The target was a DUF1659 domain-containing protein from Bacillota, and the binder was a nanobody.

Target sequence: MAMENVKEKLALKLELDGGMVNGKQKILSKTFSQIKTTADDGNLHTAAKTIANLQQKSLLKVQKVETTTLINQ

Starting nanobody, numbered, like the target, sequentially along the chain: QVQLVESGGGLVQPGGSLRLSCVASGFTDKFNALNWFRQAPGKEREFVAGVIYDIDITYYADSVKGRFTVSRDDAKNTVYLQMNSLKPEDTGVYYCKRSDIYTGSFLWGQGTQVTVSS

Folding the sequences together gives this model.
Amino acid sequence: MAMENVKEKLALKLELDGGMVNGKQKILSKTFSQIKTTADDGNLHTAAKTIANLQQKSLLKVQKVETTTLINQ
Amino acid sequence: QVQLVESGGGLVQPGGSLRLSCVASGFTDKFNALNWFRQAPGKEREFVAGVIYDIDITYYADSVKGRFTVSRDDAKNTVYLQMNSLKPEDTGVYYCKRSDIYTGSFLWGQGTQVTVSS
Repeated sequence: MAMENVKEKLALKLELDGGMVNGKQKILSKTFSQIKTTADDGNLHTAAKTIANLQQKSLLKVQKVETTTLINQ
Repeated sequence: QVQLVESGGGLVQPGGSLRLSCVASGFTDKFNALNWFRQAPGKEREFVAGVIYDIDITYYADSVKGRFTVSRDDAKNTVYLQMNSLKPEDTGVYYCKRSDIYTGSFLWGQGTQVTVSS
């Protein structure tokens, strides 16, 4: 019996440095949904760096969030 | 010969709409990103909105999010910037920049004037 997994969704999440606000570091989160599930991790990270640079903010964290449906055939 | 040509600028009242076009000719395969920038008199060029083709992500400066939309027509080698709910602060010369985000190669267009005034 073989499992058949279906990648349903992929999202790219960025955490950007928002600077100091009232003496505390502000973390800005940006999420890009509906990315093709076949996207290469290297390309995703390069895109995240590019977007952060355009926002003129330091990139603190890059996450790939996948949703996969598990199907038992 | 490789060229980027912006068009669609003009004079519009606050609250109005314009659609800018950036048409590329002479090549397309190397450049995987297009970004719109604008420059008001006496200020530096600032990022407005963009797209990275190969992962199909669009992204926006906070000042235009919800009002501007990037779209594309790959058959025509064109990227559009739909600008709605225009404000006087949106006045400036709008440029498209095509680039390869992996190598850093880039090309600027010549710009199109957008004026938002009563």

Every structure and every outcome described here is a computed view of the interface, and none was measured in the laboratory.

### Asn35 and Tyr102

The first mutant carried lysine in place of Asn35 in CDR1 and glutamine in place of Tyr102 in CDR3. In the starting design, Asn35 made only marginal contact with target Leu54, while Tyr102 packed against target Asn43 and Thr46. With both substitutions, the binder was expected to bind far less tightly than the starting design, which remained the best design so far. No dependable placement on the target was predicted, so there were no new contacts to compare. Lys35 may have set a charge beside nonpolar Leu54, but the two effects could not be separated.

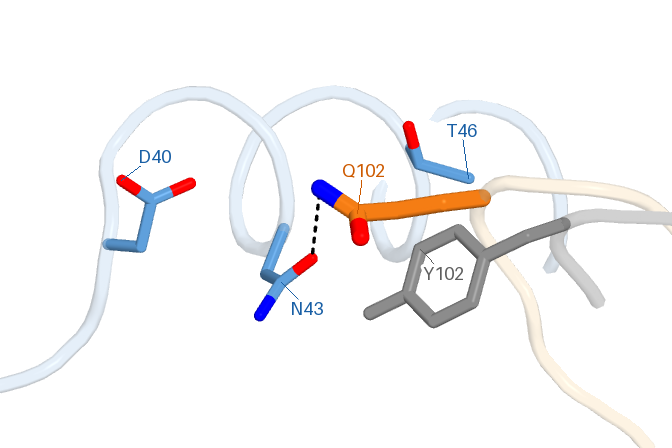
Glutamine in place of binder Tyr102, with the old side chain in gray, the new one in orange and target residues Asp40, Asn43 and Thr46 in blue. These views use one predicted model apiece and draw its polar contacts as dashes; the text goes by what most predictions agree on, which may be fewer bonds.

### Tyr59 and Ile101

This mutant had tryptophan in place of Tyr59 in CDR2 and proline in place of Ile101 in CDR3. Tyr59 had packed against target Phe32, Ile51 and Leu54, and Ile101 against target Thr46 and Ala47. Applied to this binder, the pair yielded a predicted looser binder than the best design so far, and it was not carried forward. Trp59 lost Leu54, Pro101 lost Ala47, and the whole pose shifted. Binder Phe47 also left Leu54, and the backbone hydrogen bond from binder Tyr60 to target Gln55 disappeared. The bulkier tryptophan may have displaced the binder, although proline could have contributed.

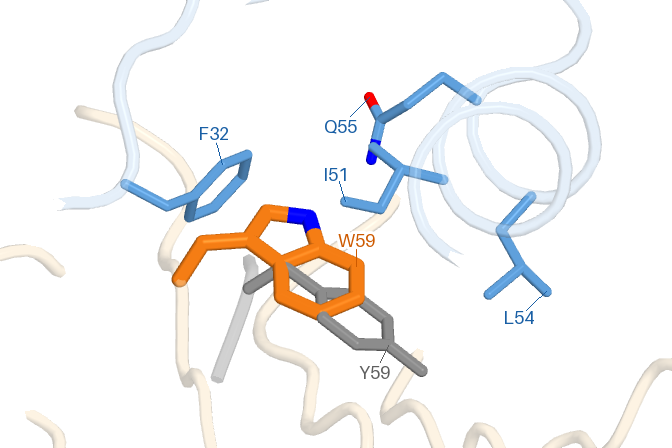
Tryptophan in place of binder Tyr59, drawn with target Phe32, Ile51, Leu54 and Gln55.

### Asn35 and Tyr102, with tyrosine and serine

Here tyrosine stood in place of Asn35, the residue at the margin of target Leu54, and serine in place of Tyr102, which packed against target Asn43 and Thr46. With these substitutions in place, predicted binding fell below that of the best design so far, which was kept. Tyr35 did pack against Leu54, and binder Tyr59 gained a hydrogen bond to target Gln55 while losing Leu54. Ser102, however, retained only slight contact with Thr46. The small serine probably covered too little of this part of the target, though the mutant did not isolate its effect.

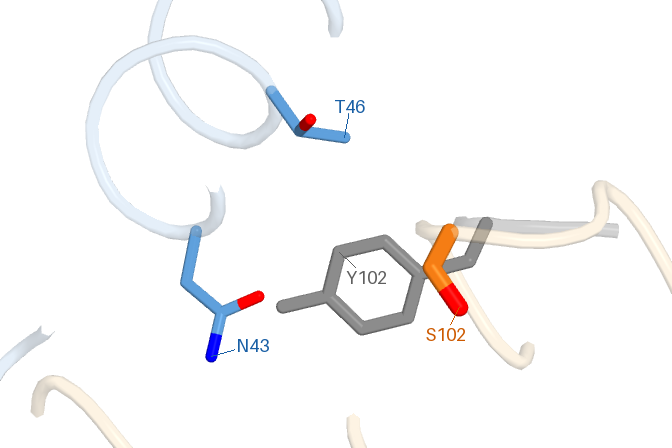
Serine in place of binder Tyr102, drawn with target Asn43 and Thr46.

### Asn35 and Ile57

Valine was placed in place of Asn35, again beside target Leu54, and leucine in place of Ile57 in CDR2, which packed against target Phe32 and Ile35. The pair could be thought of as a neutral edit for predicted binding, and the best design so far was left unchanged. Val35 packed against Leu54, and Leu57 kept both earlier contacts while reaching target Ile51. Against this, binder Ile52 lost Ile51, and the Tyr60 backbone hydrogen bond to Gln55 was lost. Leucine and isoleucine are similar in size and both nonpolar, which may be why the exchange at position 57 was tolerated.

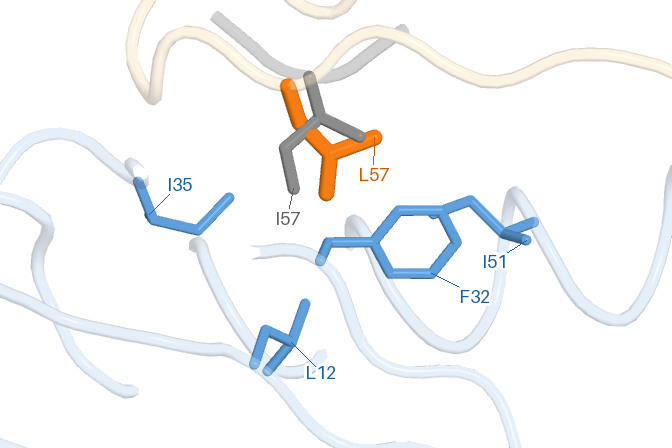
Leucine in place of binder Ile57, drawn with target Leu12, Phe32, Ile35 and Ile51.

### Phe31 and Ile55

The next mutant had leucine in place of Phe31 in CDR1 and leucine in place of Ile55 in CDR2. Phe31 had no steady contact with the target, whereas Ile55 packed against target Leu44. The double change was predicted to help binding relative to the best design so far, and both substitutions were carried forward. Leu31 still had no steady partner, and Leu55 packed against the same Leu44. The listed contacts therefore did not explain the improvement, nor did they show which leucine mattered.

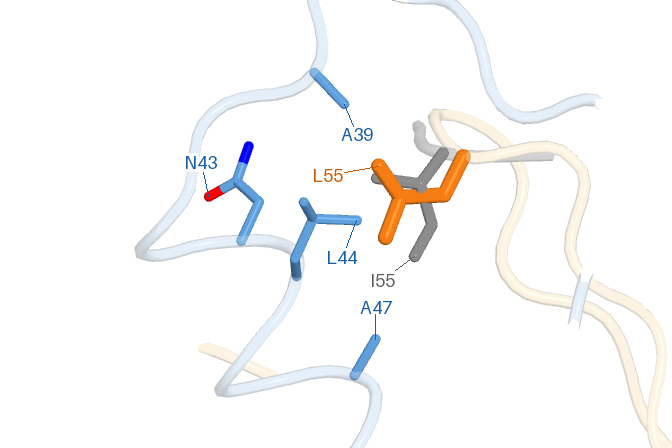
Leucine in place of binder Ile55, drawn with target Ala39, Asn43, Leu44 and Ala47.

### Ile52 and Tyr59

Leucine in place of Ile52 was combined with glycine in place of Tyr59, both in CDR2. Ile52 packed against target Ala47 and Ile51, and Tyr59 against target Phe32, Ile51 and Leu54. My reading of this mutant was probably a large loss in predicted affinity, and the best design so far stood. The model no longer settled on a placement for the binder. Glycine has no side chain with which to cover the three nonpolar target residues, a likely contributor, although Leu52 could not be excluded.

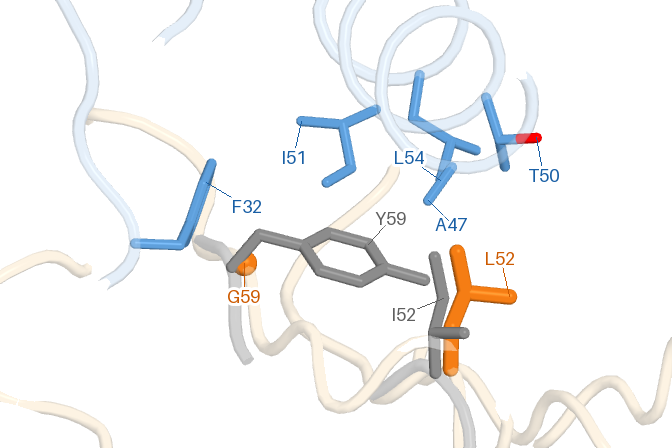
Leucine in place of binder Ile52 and glycine in place of binder Tyr59, laid onto the earlier design's pose with target Phe32, Ala47, Thr50, Ile51 and Leu54.

### Ile57 and Tyr102

This mutant had phenylalanine in place of Ile57 and leucine in place of Tyr102. Ile57 packed against target Phe32 and Ile35. In the best design so far, the side chain of Tyr102 packed against target Asn43 and Thr46 and also hydrogen-bonded to Asn43, including its backbone. With both substitutions, the binder was expected to bind far less tightly, and neither was kept. The predicted pose was lost. Leucine cannot form side-chain hydrogen bonds to Asn43, which may have contributed, but the larger Phe57 was an equally open explanation.

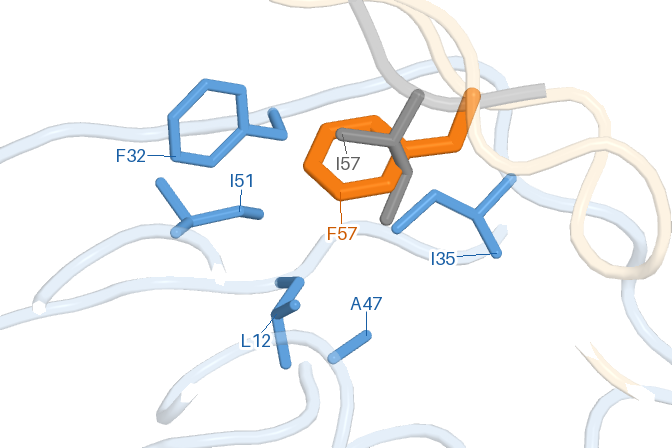
Phenylalanine in place of binder Ile57, drawn with target Leu12, Phe32, Ile35, Ala47 and Ile51.

### Tyr59 and Ile101, with valine and tyrosine

Valine was introduced in place of Tyr59, which packed against target Phe32, Ile51 and Leu54, and tyrosine in place of Ile101, which packed against target Thr46 and Thr50. Applied to this binder, the pair yielded a predicted far looser binder than the best design so far, which was retained. Val59 kept only Ile51, and Tyr101 made only weak contact with the two threonines. A salt bridge between binder Asp62 and target Lys30 was also lost. Valine was probably too small to replace the contact made by tyrosine, though the change at position 101 was not separated from it.

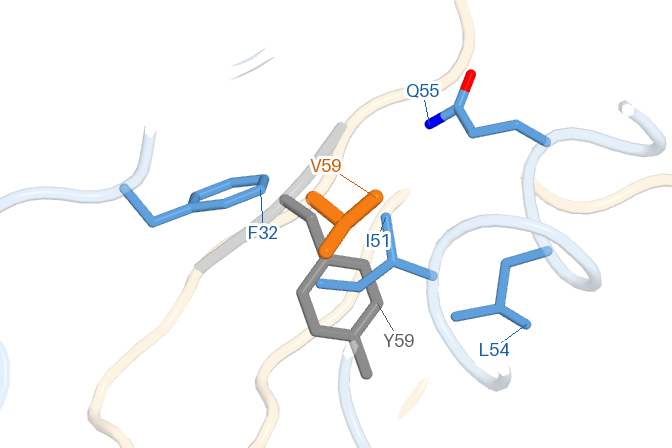
Valine in place of binder Tyr59, drawn with target Phe32, Ile51, Leu54 and Gln55.

### Asn35 and Tyr102, with valine and asparagine

Valine returned in place of Asn35, at the edge of target Leu54, this time with asparagine in place of Tyr102, which packed against target Asn43 and Thr46 and hydrogen-bonded to Asn43. With these substitutions in place, predicted binding fell sharply, and the best design so far was unchanged. No reliable pose remained. Val35 had been tolerated earlier beside Leu57, so suspicion leaned towards position 102, where asparagine is much smaller than tyrosine. The backgrounds differed, however, and the inference stayed tentative.

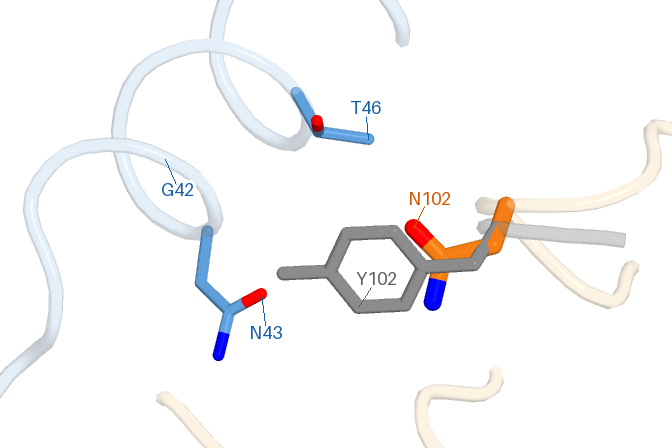
Asparagine in place of binder Tyr102, drawn with target Gly42, Asn43 and Thr46.

### Asn35 and Leu55

Aspartate was placed in place of Asn35, next to target Leu54, and isoleucine in place of Leu55, which packed against target Leu44. The second substitution restored the residue of the starting design. The pair could be thought of as a severe downgrade to predicted binding, and it was set aside. The predicted placement again broke down. Because Ile55 had supported a pose in the starting design, the negative charge of Asp35 beside nonpolar Leu54 seemed the likelier cause, but this was not tested alone.

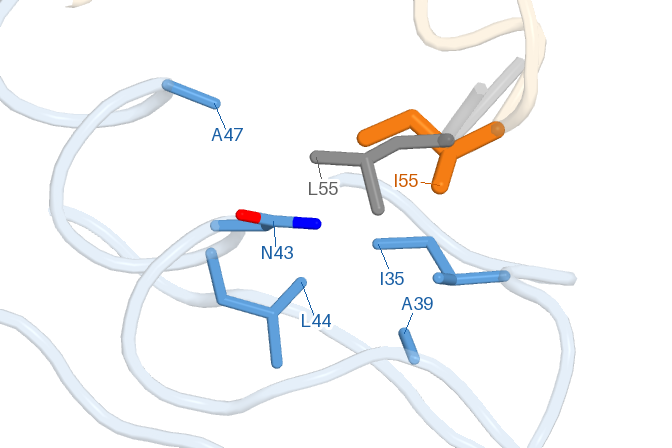
Isoleucine in place of binder Leu55, laid onto the earlier design's pose with target Ile35, Ala39, Asn43, Leu44 and Ala47.

### Leu55 and Ile101

Lysine in place of Leu55 was paired with valine in place of Ile101. Leu55 packed against target Leu44, and Ile101 against target Thr46 and Thr50. The double change was predicted to hurt binding badly relative to the best design so far, which was kept. No trustworthy pose was obtained. A charged lysine is a poor match for nonpolar Leu44 and may have been the main problem, whereas Val101 was a milder change. The mutant could not settle the point.

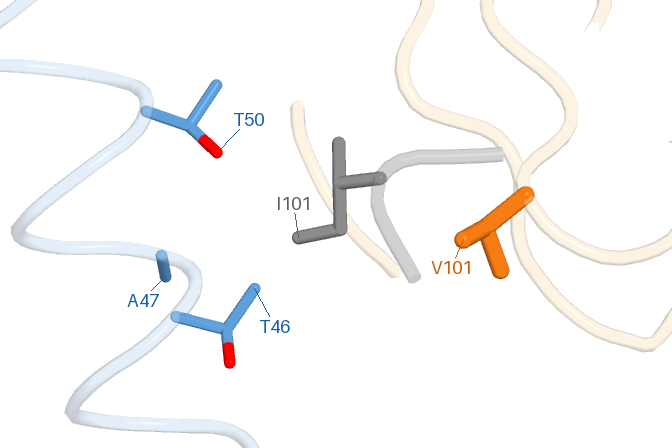
Valine in place of binder Ile101, laid onto the earlier design's pose with target Thr46, Ala47 and Thr50.

### Ile101 and Tyr102

Two neighbors in CDR3 were changed together: leucine in place of Ile101, which packed against target Thr46 and Thr50, and lysine in place of Tyr102, which packed against target Asn43 and Thr46 and hydrogen-bonded to Asn43. My reading of this mutant was probably a gain in predicted affinity, and both substitutions were carried forward. Leu101 kept both threonines. Lys102 gave up the packing but kept a hydrogen bond to Asn43. Elsewhere, binder Asp54 formed a salt bridge with target Lys36, while that between Asp62 and Lys30 was lost. Lysine is long and polar, which may have preserved the link to Asn43, but the gain belonged to the pair.

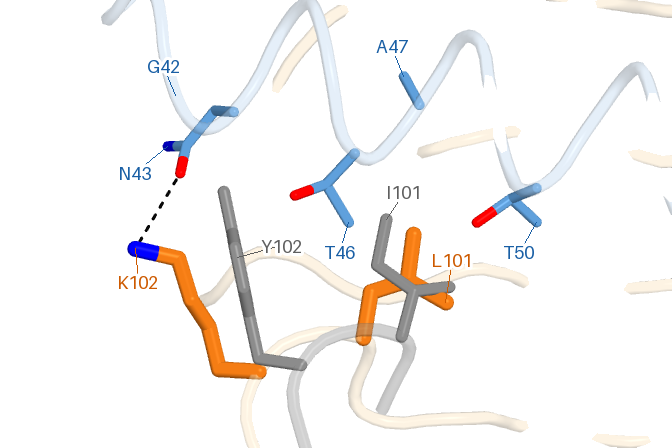
Leucine in place of binder Ile101 and lysine in place of binder Tyr102, drawn with target Gly42, Asn43, Thr46, Ala47 and Thr50.

### Leu31 and Ile52

Phenylalanine was introduced in place of both Leu31 and Ile52. Leu31 now packed against target Asn43 and Thr46, and Ile52 against target Ala47 and Ile51. With both substitutions, the binder was expected to bind less tightly than the best design so far, and neither was adopted. Phe31 kept its partners, and Phe52 kept its own while adding Thr50. The Asp54 salt bridge to Lys36 and the contacts of Leu101 with Thr46 and Thr50 were lost. The larger ring at position 52 may have fitted less well, although the pair left this unresolved.

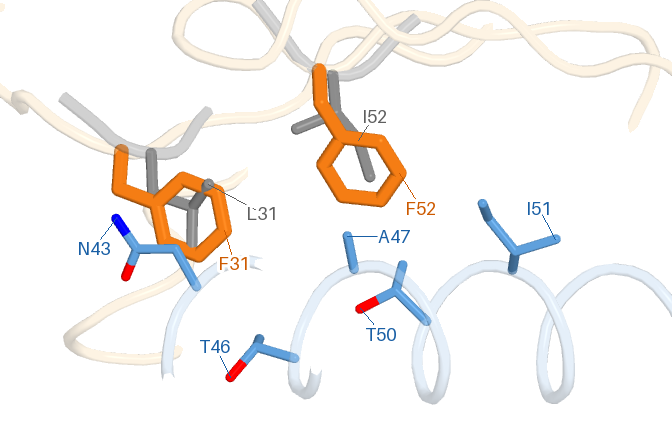
Phenylalanine in place of binder Leu31 and Ile52, drawn with target Asn43, Thr46, Ala47, Thr50 and Ile51.

### Leu31 and Ile57

Threonine in place of Leu31, which packed against target Asn43 and Thr46, was combined with phenylalanine in place of Ile57, which packed against target Phe32 and Ile35. Applied to this binder, the pair yielded a predicted far looser binder, and the best design so far was retained. The pose could not be predicted with confidence. Phe57 had now accompanied two such failures, so its extra bulk was a reasonable suspect, but its partner had differed each time and neither mutant tested it alone.

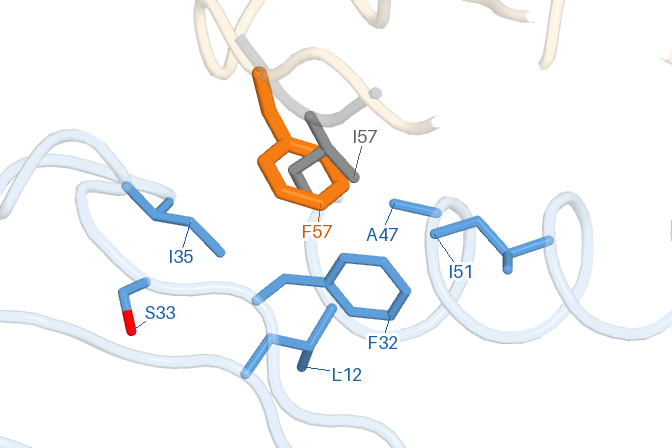
Phenylalanine in place of binder Ile57, drawn with target Leu12, Phe32, Ser33, Ile35, Ala47 and Ile51.

### Leu55 and Tyr59

Tyrosine was placed in place of Leu55, which packed against target Leu44, and aspartate in place of Tyr59, which packed against target Ile51 and Leu54. With these substitutions in place, predicted binding fell, and the best design so far was kept. Tyr55 spread over target Ile35, Lys36, Ala39, Asn43 and Leu44. Asp59 formed a salt bridge with target Lys30 and a hydrogen bond to Gln55, but gave up Ile51 and Leu54. The new polar contacts probably did not make up for that lost nonpolar packing.

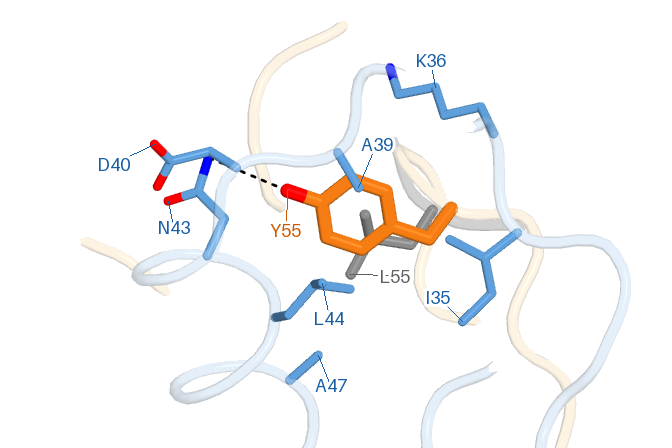
Tyrosine in place of binder Leu55, drawn with target Ile35, Lys36, Ala39, Asp40, Asn43, Leu44 and Ala47.

### Leu31 and Asp54

Phenylalanine in place of Leu31, restoring the starting residue, was joined by glutamine in place of Asp54 in CDR2. Leu31 packed against target Asn43 and Thr46, and Asp54 formed a salt bridge with target Lys36. The pair could be thought of as an upgrade to predicted binding, and both substitutions were carried forward. Phe31 kept its two partners, Gln54 had no steady contact, and binder Phe37 packed against target Leu54. Leu101 lost Thr46 and Thr50. With a salt bridge also gone, the contacts offered no clear account of the improvement.

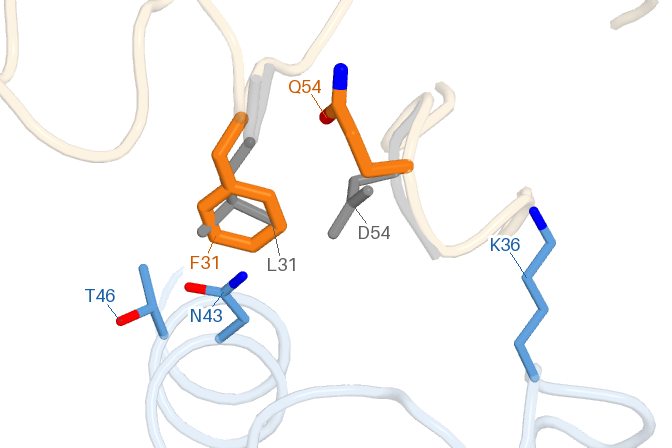
Phenylalanine in place of binder Leu31 and glutamine in place of binder Asp54, drawn with target Lys36, Asn43 and Thr46.

### Thr58 and Tyr59

Methionine in place of Thr58, which lay at the margin of target Phe32, was paired with asparagine in place of Tyr59, which packed against target Phe32, Ile51 and Leu54. The double change was predicted to be neutral for binding, and the best design so far remained in place. Met58 made the same marginal contact. Asn59 kept Ile51, lost Phe32 and Leu54, and formed a hydrogen bond to target Gln55. That polar contact may have offset the lost packing.

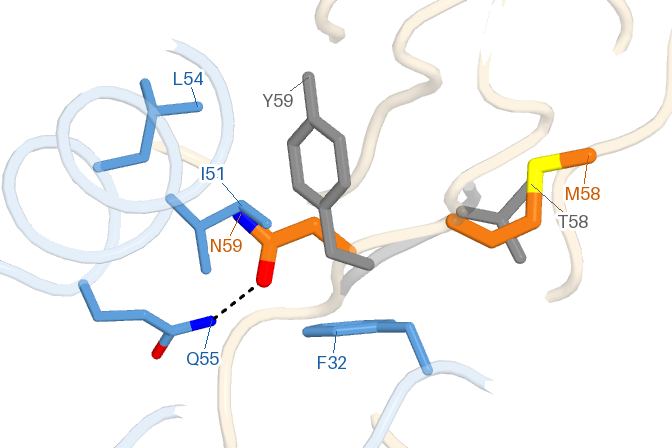
Methionine in place of binder Thr58 and asparagine in place of binder Tyr59, drawn with target Phe32, Ile51, Leu54 and Gln55.

### Leu55 and Tyr59, with arginine and phenylalanine

The last mutant had arginine in place of Leu55, which packed against target Leu44, and phenylalanine in place of Tyr59, which packed against target Phe32, Ile51 and Leu54. My reading of it was probably a large loss in predicted affinity, and neither substitution was kept. No firm pose was predicted. Arginine, like lysine before it, would have brought a positive charge to nonpolar Leu44, the more likely difficulty. Phe59 kept the aromatic ring but lost the hydroxyl, and its share was unknown.

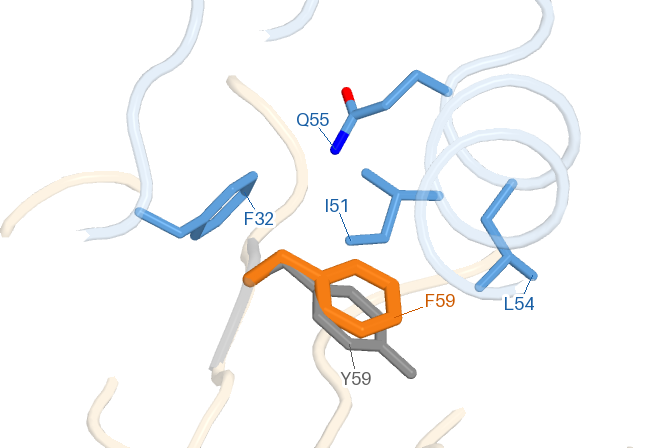
Phenylalanine in place of binder Tyr59, laid onto the earlier design's pose with target Phe32, Ile51, Leu54 and Gln55.

### The final design

The overall best was the mutant with Phe31 and Gln54. It differed from the starting design by Gln54, Leu55, Leu101 and Lys102, and was predicted to bind far more tightly.

Final nanobody: QVQLVESGGGLVQPGGSLRLSCVASGFTDKFNALNWFRQAPGKEREFVAGVIYQLDITYYADSVKGRFTVSRDDAKNTVYLQMNSLKPEDTGVYYCKRSDLKTGSFLWGQGTQVTVSS

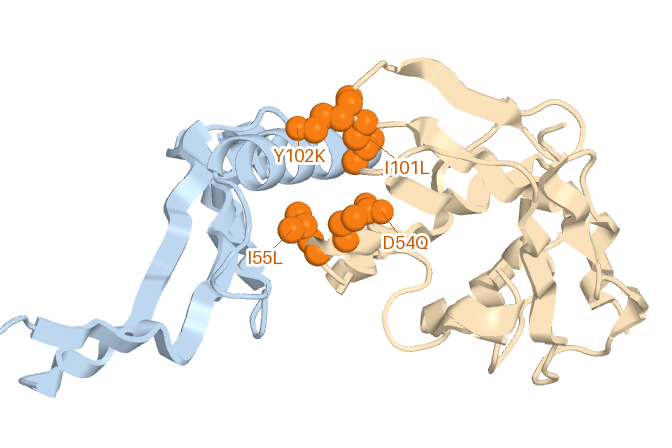
The whole final complex, with the target in pale blue, the binder in pale orange and the side chains that differ from the start as orange spheres.

### What this target favors in a binder

The predictions favored a nonpolar center to the interface. Binder Ile52, Ile57 and Tyr59 covered target Phe32, Ile35, Ala47, Ile51 and Leu54, while framework Phe37 and Phe47 packed against Leu54. Position 57 suited a branched aliphatic residue: leucine was tolerated, whereas both mutants with phenylalanine lost their pose. Ile52 was best left alone, since leucine and phenylalanine appeared only in weaker mutants. At position 59, tyrosine was the safest choice. Asparagine held level in one pair, but glycine, valine, tryptophan, aspartate and phenylalanine all came with losses.

Position 55 called for an uncharged aliphatic side chain against Leu44, with leucine preferred. Lysine and arginine both accompanied a lost pose, and tyrosine a weaker mutant. Charge was also best avoided at position 35, beside Leu54.

Around target Asn43 and Thr46, the predictions favored phenylalanine or leucine at position 31, and at position 102 a side chain able to reach Asn43. Lysine served there beside Leu101, whereas glutamine, serine, leucine and asparagine came with losses. The salt bridge from Asp54 to target Lys36 appeared dispensable. Because every mutant carried two substitutions, these preferences remain inferences about positions, not isolated effects.